The binder covers a patch of the target made of one exposed strand, one helix beside it and the loops around them. The strand offers its backbone for pairing, the helix offers a mix of greasy and charged side chains, and a loop adds an aromatic ring and a positive charge.

What is the target? It is a putative transcriptional regulator of the AsnC family, from bacteria. The binder is a minibinder of 66 residues. Everything here, structures and outcomes alike, is computed; nothing was measured in an assay.

The target sequence: MDKFDQQIISLLTDNARQSNAEIARKIGLSRTAISSRIQKLEEKGIICGYRVEVQQPSIGVGAYFHINFSHGSCEELVPLISAISPVRECHSAIGDIDMIIYAQAESMEQMEEVRCRLESLPRLTSITTKAVYKKLISR

The starting binder: NLKVRLRFQANFKDKEGGKFKSVVELYIEVDEKKITKEEIKYIIYLIPLIISLFIKSVERRLKRLQ

Predicted structure:
């Protein structure tokens, strides 16, 4: 991934609805070159997808989970966690918390199911749920 | 400013000495002069959720001790 690919990703991060022509003018490449580079970034999985940001959090509930377990690697748990569809992010952390998970549920009932399934993980010693009140910054 | 901090914690120990800690939290800090009626409604909505998550967590653990 070169300097131009990094610039393309930065511009799309700010505004994914920019035209290839707009990006081309800003970077100094042809429109065709921009289109080809974006397609390759998508095919390689460097660009994983596109999402919309909406101002209606009252439709659903978000929460972070801080998880500790007694032993073993976080990677062993990934298949179990990946199967929980409301889970959006799962990070192995350095420090006193082993894993940090973010889930976005459509309802209170769905969030309760997420918590229940996470509590069933093997070797779990601690789980802390932190409900999200408001997203102050979202990119 | 209005600050609301809700934290529910239960610690469990099984017969073999295994430990489990269950926590549910909600932290809110808002400017009293800027908070909207819709934000207040959402805060009131979140409180029953937090309580329900915690109660169900405790219930699941107590059933395991039987």
């Amino acid at each position: 991934m070169d300097k131009f690919d990094q610039q393309i990703i930065s511009l799309l991060t700010d505004n994914a609805r920019q035209s290839n022509a707009e990006i081309a003018r800003k970077i100094g490449l042809s429109r065709t070159a921009i289109s080809s580079r974006i397609q390759k970034l998508e095919e390689k999985g460097i660009i994983c997808g596109y999402r919309v940001e909406v101002q209606q959090p009252s439709i659903g509930v978000g929460a972070y989970f801080h998880i500790n377990f007694s032993h073993g690697s976080c990677e062993e748990l990934v298949p179990l966690i990946s199967a929980i569809s409301p889970v959006r992010e799962c990070h192995s952390a350095i420090g006193d918390i082993d894993m940090i998970i973010y889930a976005q549920a459509e309802s209170m009932e769905q969030m309760e199911e997420v918590r229940c399934r996470l509590e069933s993980l093997p070797r779990l010693t601690s789980i802390t749920t932190k409900a999200v009140y408001k997203k102050l910054i979202s990119r | 400013n209005l600050k609301v901090r809700l934290r529910f914690q239960a610690n469990f120990k099984d017969k073999e000495g295994g430990k489990f800690k269950s926590v549910v939290e909600l932290y809110i800090e808002v400017d009293e002069k800027k908070i909207t009626k819709e934000e207040i409604k959402y805060i009131i909505y979140l409180i029953p959720l937090i309580i329900s998550l915690f109660i169900k967590s405790v219930e699941r653990r107590l059933k395991r001790l039987q």

How does the starting binder sit there? Its second strand pairs with the target's strand from Thr125 to Ala131, through the backbone of Lys21, Val23 and Glu25. Its first helix lies over the target's Val61, Met108, Met111 and Glu112. Around the target's Tyr133 gather the binder's Ile28, Val30, Tyr42, Ile43 and Leu46. This is the first parent sequence.

What is the impact of S22T on the binding strength of this binder? Binding strength is predicted to decrease. Ser22, on the binding strand, hydrogen-bonds to the target's Arg115, and Thr22 still does. Elsewhere, the binder's Tyr45 loses Val61 and Met108. Threonine's extra bulk may be unwelcome here, but the contacts don't settle it. The parent sequence stays.

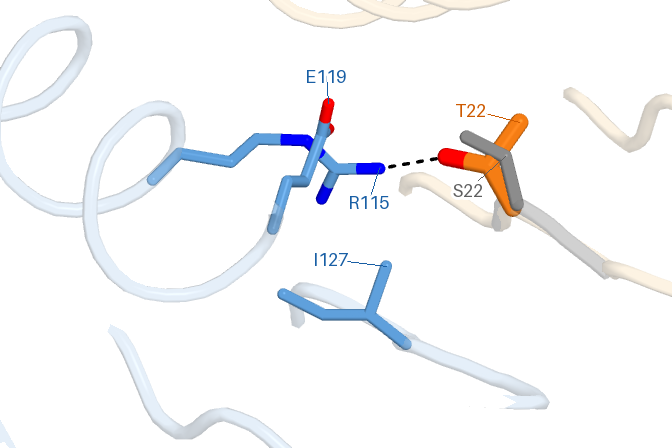
Close-up of S22T with target residues Arg115, Glu119 and Ile127; the old side chain is gray, the new one orange and the target blue. In every panel, a dashed line is a polar contact in that particular model; some don't hold up in repeat predictions, and the text doesn't count them.

Up, down or flat: how does the E25D design affect binding? Down, by prediction. Glu25, further along the strand, packs against the target's Thr128 and Lys130, forms a salt bridge with Lys130, and pairs through its backbone with Thr129 and Ala131. Asp25 keeps the salt bridge but loses the packing and the pairing with Ala131. The likely reason is size: the same charge sits on a shorter side chain. The parent sequence is unchanged.

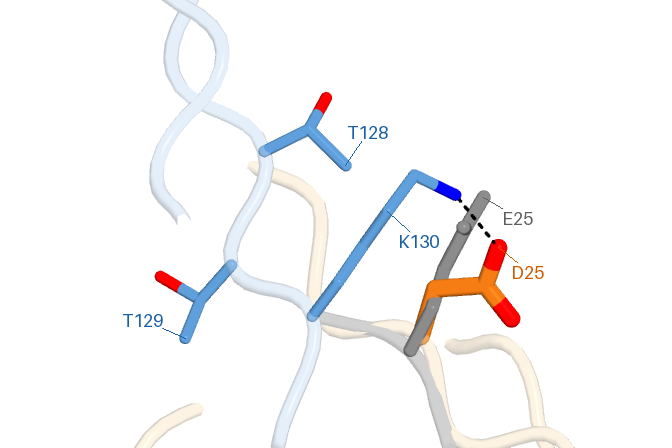
Close-up of E25D with target residues Thr128, Thr129 and Lys130.

Which binds the target more strongly, E39L/Y42H or the parent sequence? The parent sequence is predicted to. Both positions are on the first helix. Glu39 has a salt bridge with the target's Lys134; Leu39 packs on Tyr133 instead. Tyr42 hydrogen-bonds to the backbone of Gly60, while His42 bonds to the backbone of Tyr133; both pack on that ring. Leucine carries no charge to answer Lys134, which may contribute, but the two mutations come together and neither can be blamed alone. Neither is kept.

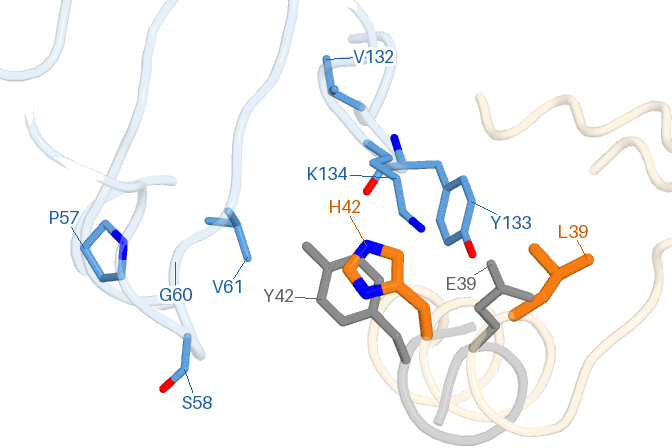
Close-up of E39L and Y42H with target residues Pro57, Ser58, Gly60, Val61, Val132, Tyr133 and Lys134.

After the Y27R/L46I mutations, is the binding to the target going down? Yes, it is predicted to go down. Tyr27, on the strand, has no steady contact with the target, and Arg27 only grazes Tyr133. Leu46, on the helix, packs on Tyr133; Ile46 turns to Val61 and Ala131. Losing that greasy contact with the ring may matter, though the pair leaves the cause open. The parent sequence stays as it was.

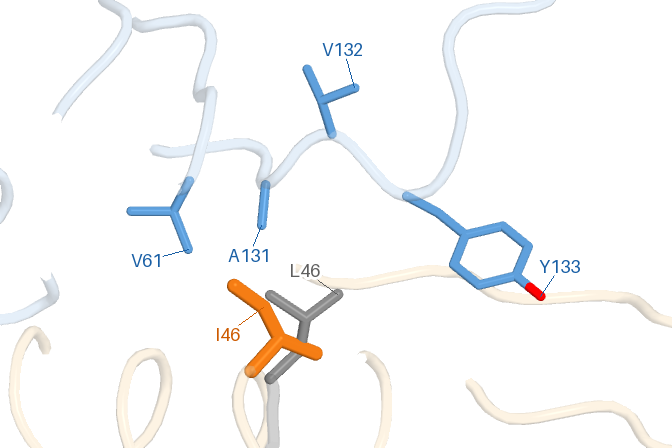
Close-up of L46I with target residues Val61, Ala131, Val132 and Tyr133.

Would the K21R design hurt the binder's grip on the target? No, the predicted binding holds steady. Lys21 pairs through its backbone with the target's Thr125 and Ile127 and packs on Ser126. Arg21 does all of this and adds a hydrogen bond to Ser126. The positive charge is kept, which probably makes this a mild swap. It is not carried forward.

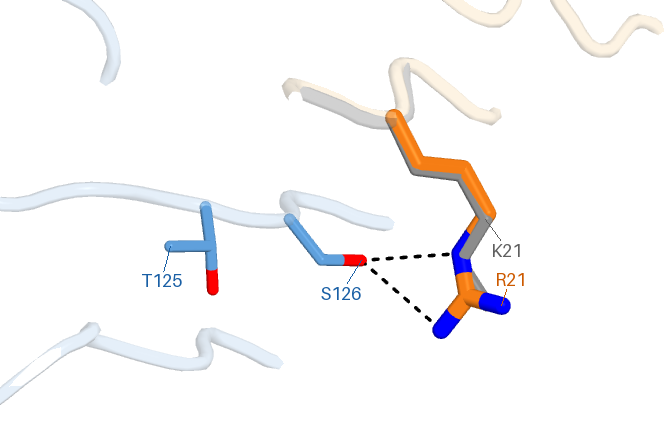
Close-up of K21R with target residues Thr125 and Ser126.

So if we introduce E39D, does binding go down? No, it is expected to hold about level. Glu39 has its salt bridge with the target's Lys134, and Asp39 keeps it while also packing on Tyr133. An acid of either length seems to satisfy the lysine. The parent sequence keeps Glu39.

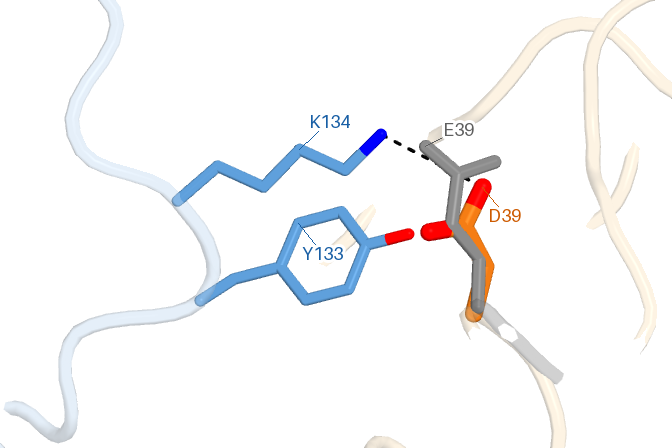
Close-up of E39D with target residues Tyr133 and Lys134.

What does Y42R, by itself, do to binding strength? Binding strength is predicted to be about unaffected. Arg42 repeats what Tyr42 does on the helix: a hydrogen bond to the backbone of Gly60 and packing on Tyr133. Tyr45 loses its contact with Val61. Arginine is long and polar, so it can plausibly stand in for tyrosine here. Tyr42 remains in the parent sequence.

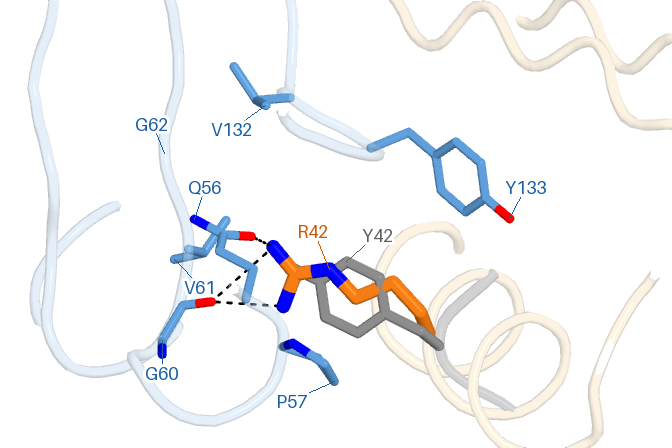
Close-up of Y42R with target residues Gln56, Pro57, Gly60, Val61, Gly62, Val132 and Tyr133.

Up, down or flat: what happens with S22T/Y42R? Down, in the prediction. Thr22 keeps the hydrogen bond to Arg115, and Arg42 keeps both the bond to Gly60 and the packing on Tyr133. What disappears is Phe20 against Ser126 and Tyr45 against Val61. Since Y42R alone is level and S22T alone is worse, threonine is the likelier source of the loss. Neither mutation is kept.

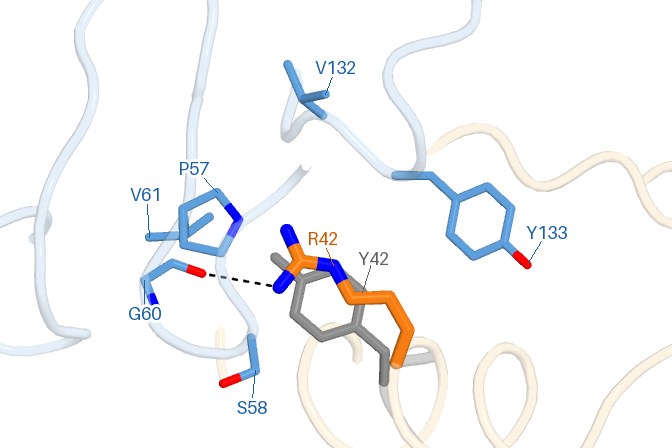
Close-up of Y42R, from the S22T/Y42R design, with target residues Pro57, Ser58, Gly60, Val61, Val132 and Tyr133.

R60Y against the parent sequence: which binds more strongly? The parent sequence, according to the prediction. Arg60, near the end of the helix, forms a salt bridge with the target's Glu119 and packs on Cys116, although it also sits near the like-charged Arg115. Tyr60 packs on Glu119 and Ser120 without any charge to offer. The binder's Arg61 takes over the salt bridge, so the lost charge at position 60 is only a partial explanation. Arg60 stays.

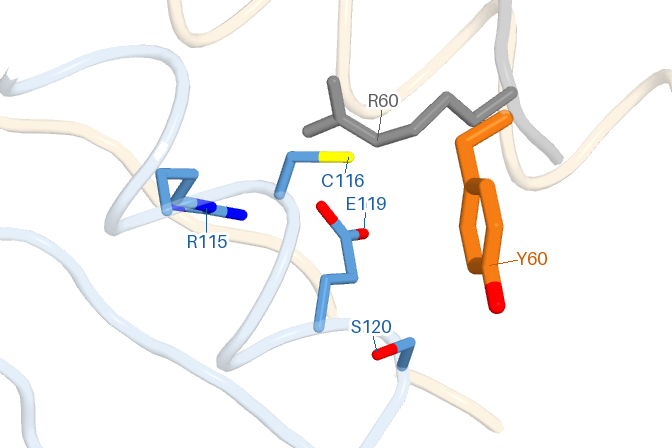
Close-up of R60Y with target residues Arg115, Cys116, Glu119 and Ser120.

With V30E/S52Y, does binding to the target go down? No, it is predicted to go up instead. Val30, on the strand, only packs on Tyr133; Glu30 packs there too, hydrogen-bonds to that tyrosine and forms a salt bridge with Lys134. Ser52, on the helix, just brushes Glu112, whereas Tyr52 packs on Met108 and Glu112. A new charge pair and a larger aromatic surface both look helpful, but their shares can't be separated. Both mutations enter the new parent sequence.

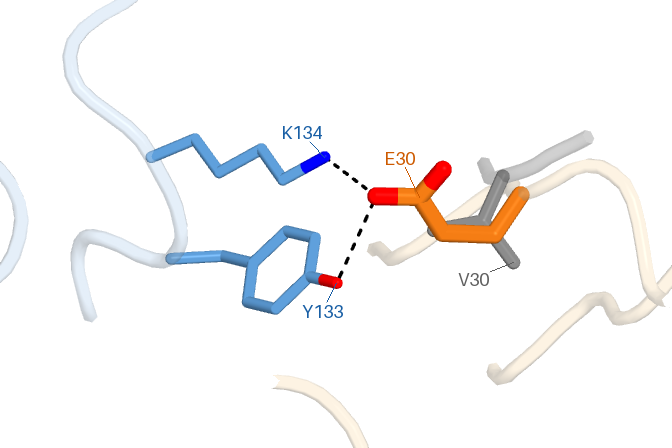
Close-up of V30E with target residues Tyr133 and Lys134.

Does K21R weaken the grip now that the parent sequence carries Glu30 and Tyr52? No, binding is again predicted to hold steady. Arg21 keeps the backbone pairing with Thr125 and Ile127 and the packing on Ser126, and again gains a hydrogen bond to Ser126. One positive side chain still seems as good as the other. Lys21 stays.

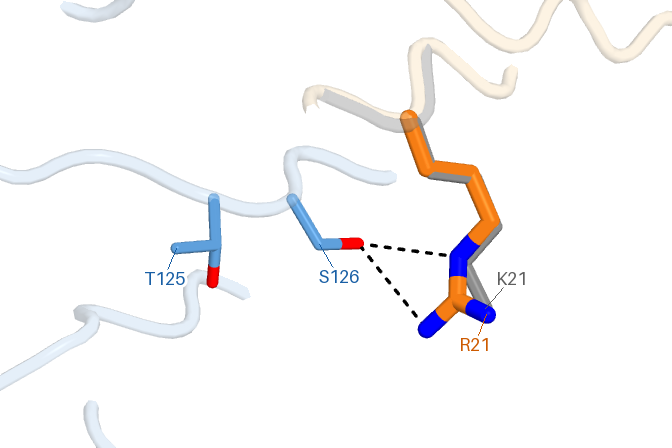
Close-up of K21R in the newer parent sequence, with target residues Thr125 and Ser126.

And if we introduce I35E/S57A, does binding drop? Yes, and the predicted drop is large. Ile35, in a loop, only skims Tyr133, and Glu35 has no steady contact. Ser57, on the helix, hydrogen-bonds to the target's Glu119; Ala57 merely grazes Glu119 and Arg115. Alanine's side chain cannot hydrogen-bond, which may be part of the cost, but the mutations are not tested apart. The parent sequence is unchanged.

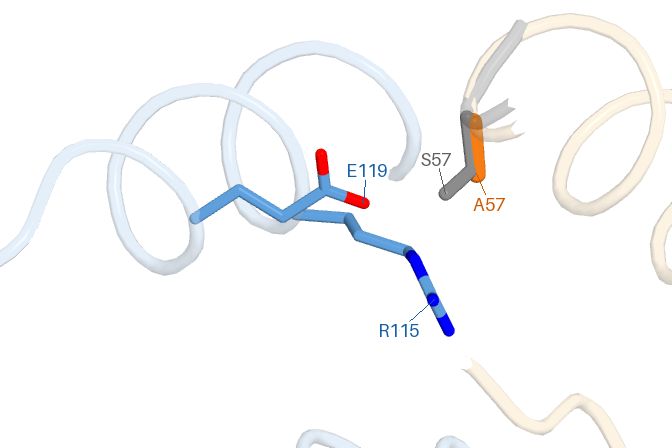
Close-up of S57A with target residues Arg115 and Glu119.

What is the impact of E39D in this newer parent sequence? Binding strength is predicted to be about unaffected. Asp39 keeps the salt bridge with Lys134 but loses the packing on it, and Glu30 loses its hydrogen bond to Tyr133. The retained negative charge probably covers most of what is needed. Glu39 stays.

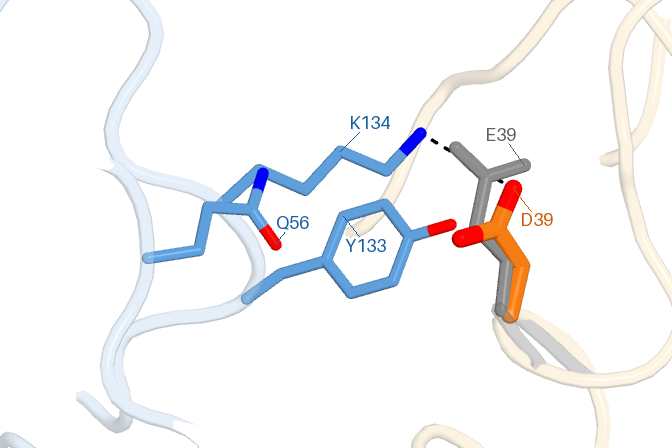
Close-up of E39D in the newer parent sequence, with target residues Gln56, Tyr133 and Lys134.

Up, down or flat for P48K? Up, the prediction says. Pro48, on the helix, packs on the target's Met108, and so does Lys48. Leu49 gains Met111, while Glu39 loses its packing on Lys134. These contacts explain little; one possible reason is that proline generally fits poorly inside a helix and lysine fits well. Lys48 joins Glu30 and Tyr52 in the parent sequence.

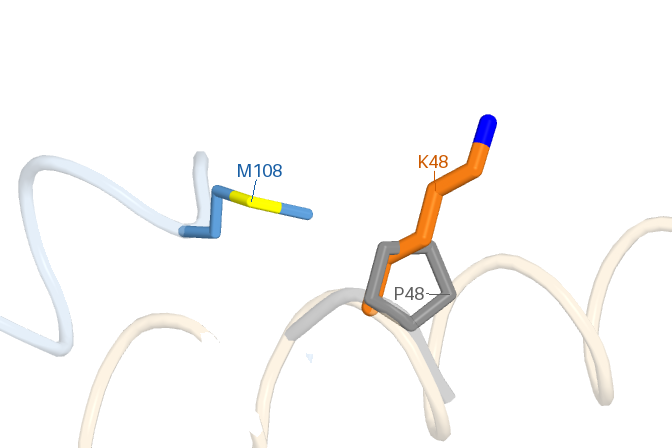
Close-up of P48K with target residue Met108.

Which binds more strongly, L53D or the parent sequence? The parent sequence, and by a large predicted margin. Leu53, on the helix, packs on the target's Met111 and Glu112. Asp53 keeps only Glu112, although Ser57 gains a hydrogen bond to Arg115. A negative charge is probably a poor match for a greasy methionine and an acid. Leu53 stays.

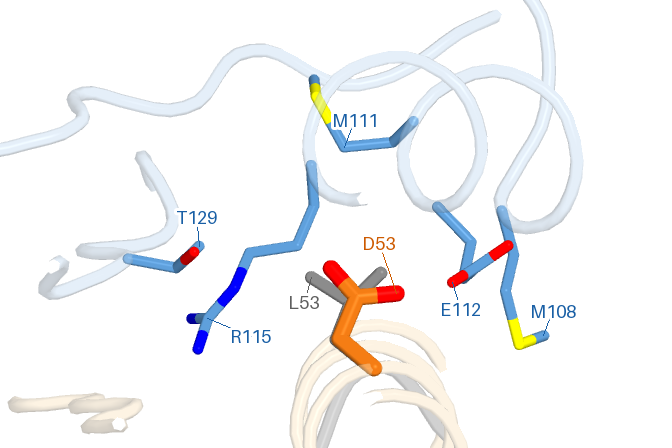
Close-up of L53D with target residues Met108, Met111, Glu112, Arg115 and Thr129.

After F20K, is the binding going down? Yes, it is predicted to go down. Phe20, on the strand, packs on Glu119, Leu124, Thr125, Ser126 and Ile127; Lys20 reaches only Leu124. New contacts by Ser22, Leu53 and Ser57 with Glu119 or Arg115 do not make up for it. The loss of a broad aromatic surface is the likely reason. Phe20 stays.

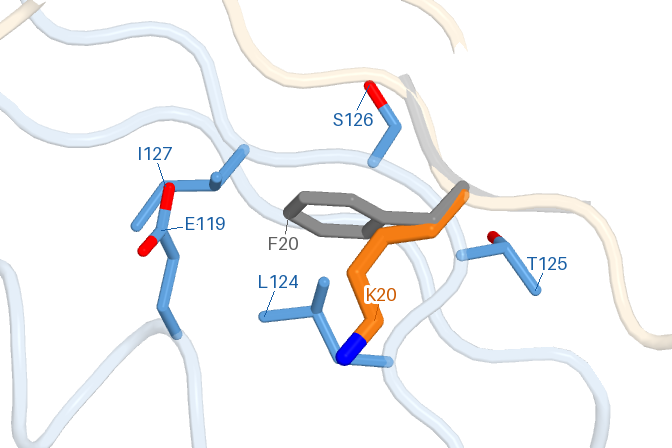
Close-up of F20K with target residues Glu119, Leu124, Thr125, Ser126 and Ile127.

Which design is the best overall? It is the starting binder with V30E, S52Y and P48K, and it is predicted to bind far more strongly than the start.

The final binder: NLKVRLRFQANFKDKEGGKFKSVVELYIEEDEKKITKEEIKYIIYLIKLIIYLFIKSVERRLKRLQ

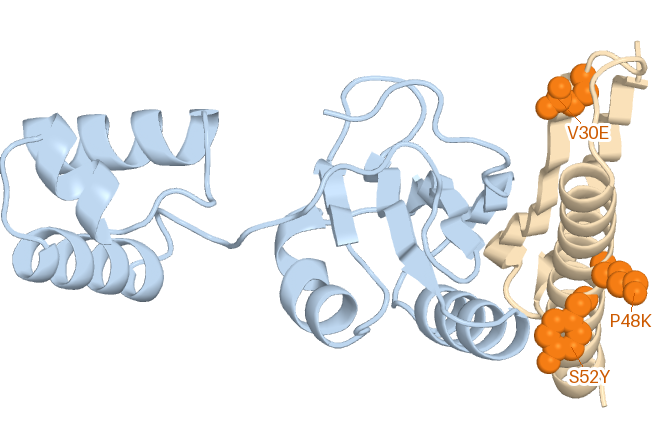
The whole final complex, target pale blue and binder pale orange, with the side chains that differ from the start as orange spheres.

So what does this target want from a binder? The predictions favor a strand that pairs with Thr125 to Ala131, with a broad aromatic at position 20, a positive side chain at 21 (lysine or arginine), serine rather than threonine at 22, and full-length glutamate at 25 to reach Lys130.

What suits the loop with Tyr133 and Lys134? Negative charge: glutamate at 30, and either acid at 39. Position 42 accepts tyrosine or arginine, both of which can bond to Gly60's backbone and pack on Tyr133. Leucine at 46 looks preferable to isoleucine, but that rests on a paired change.

And along the target's helix? Leucine at 53 meets Met111, tyrosine at 52 covers Met108 and Glu112, lysine at 48 is favored over proline, and arginine at 60 answers Glu119. Serine at 57 can bond to Glu119. The benefits of Glu30 and Tyr52 remain shared, as do the costs of the pairs E39L/Y42H and I35E/S57A.

What is best avoided? An acid at 53 above all, then lysine in place of the aromatic at 20, a shortened acid at 25, and an uncharged side chain at 60.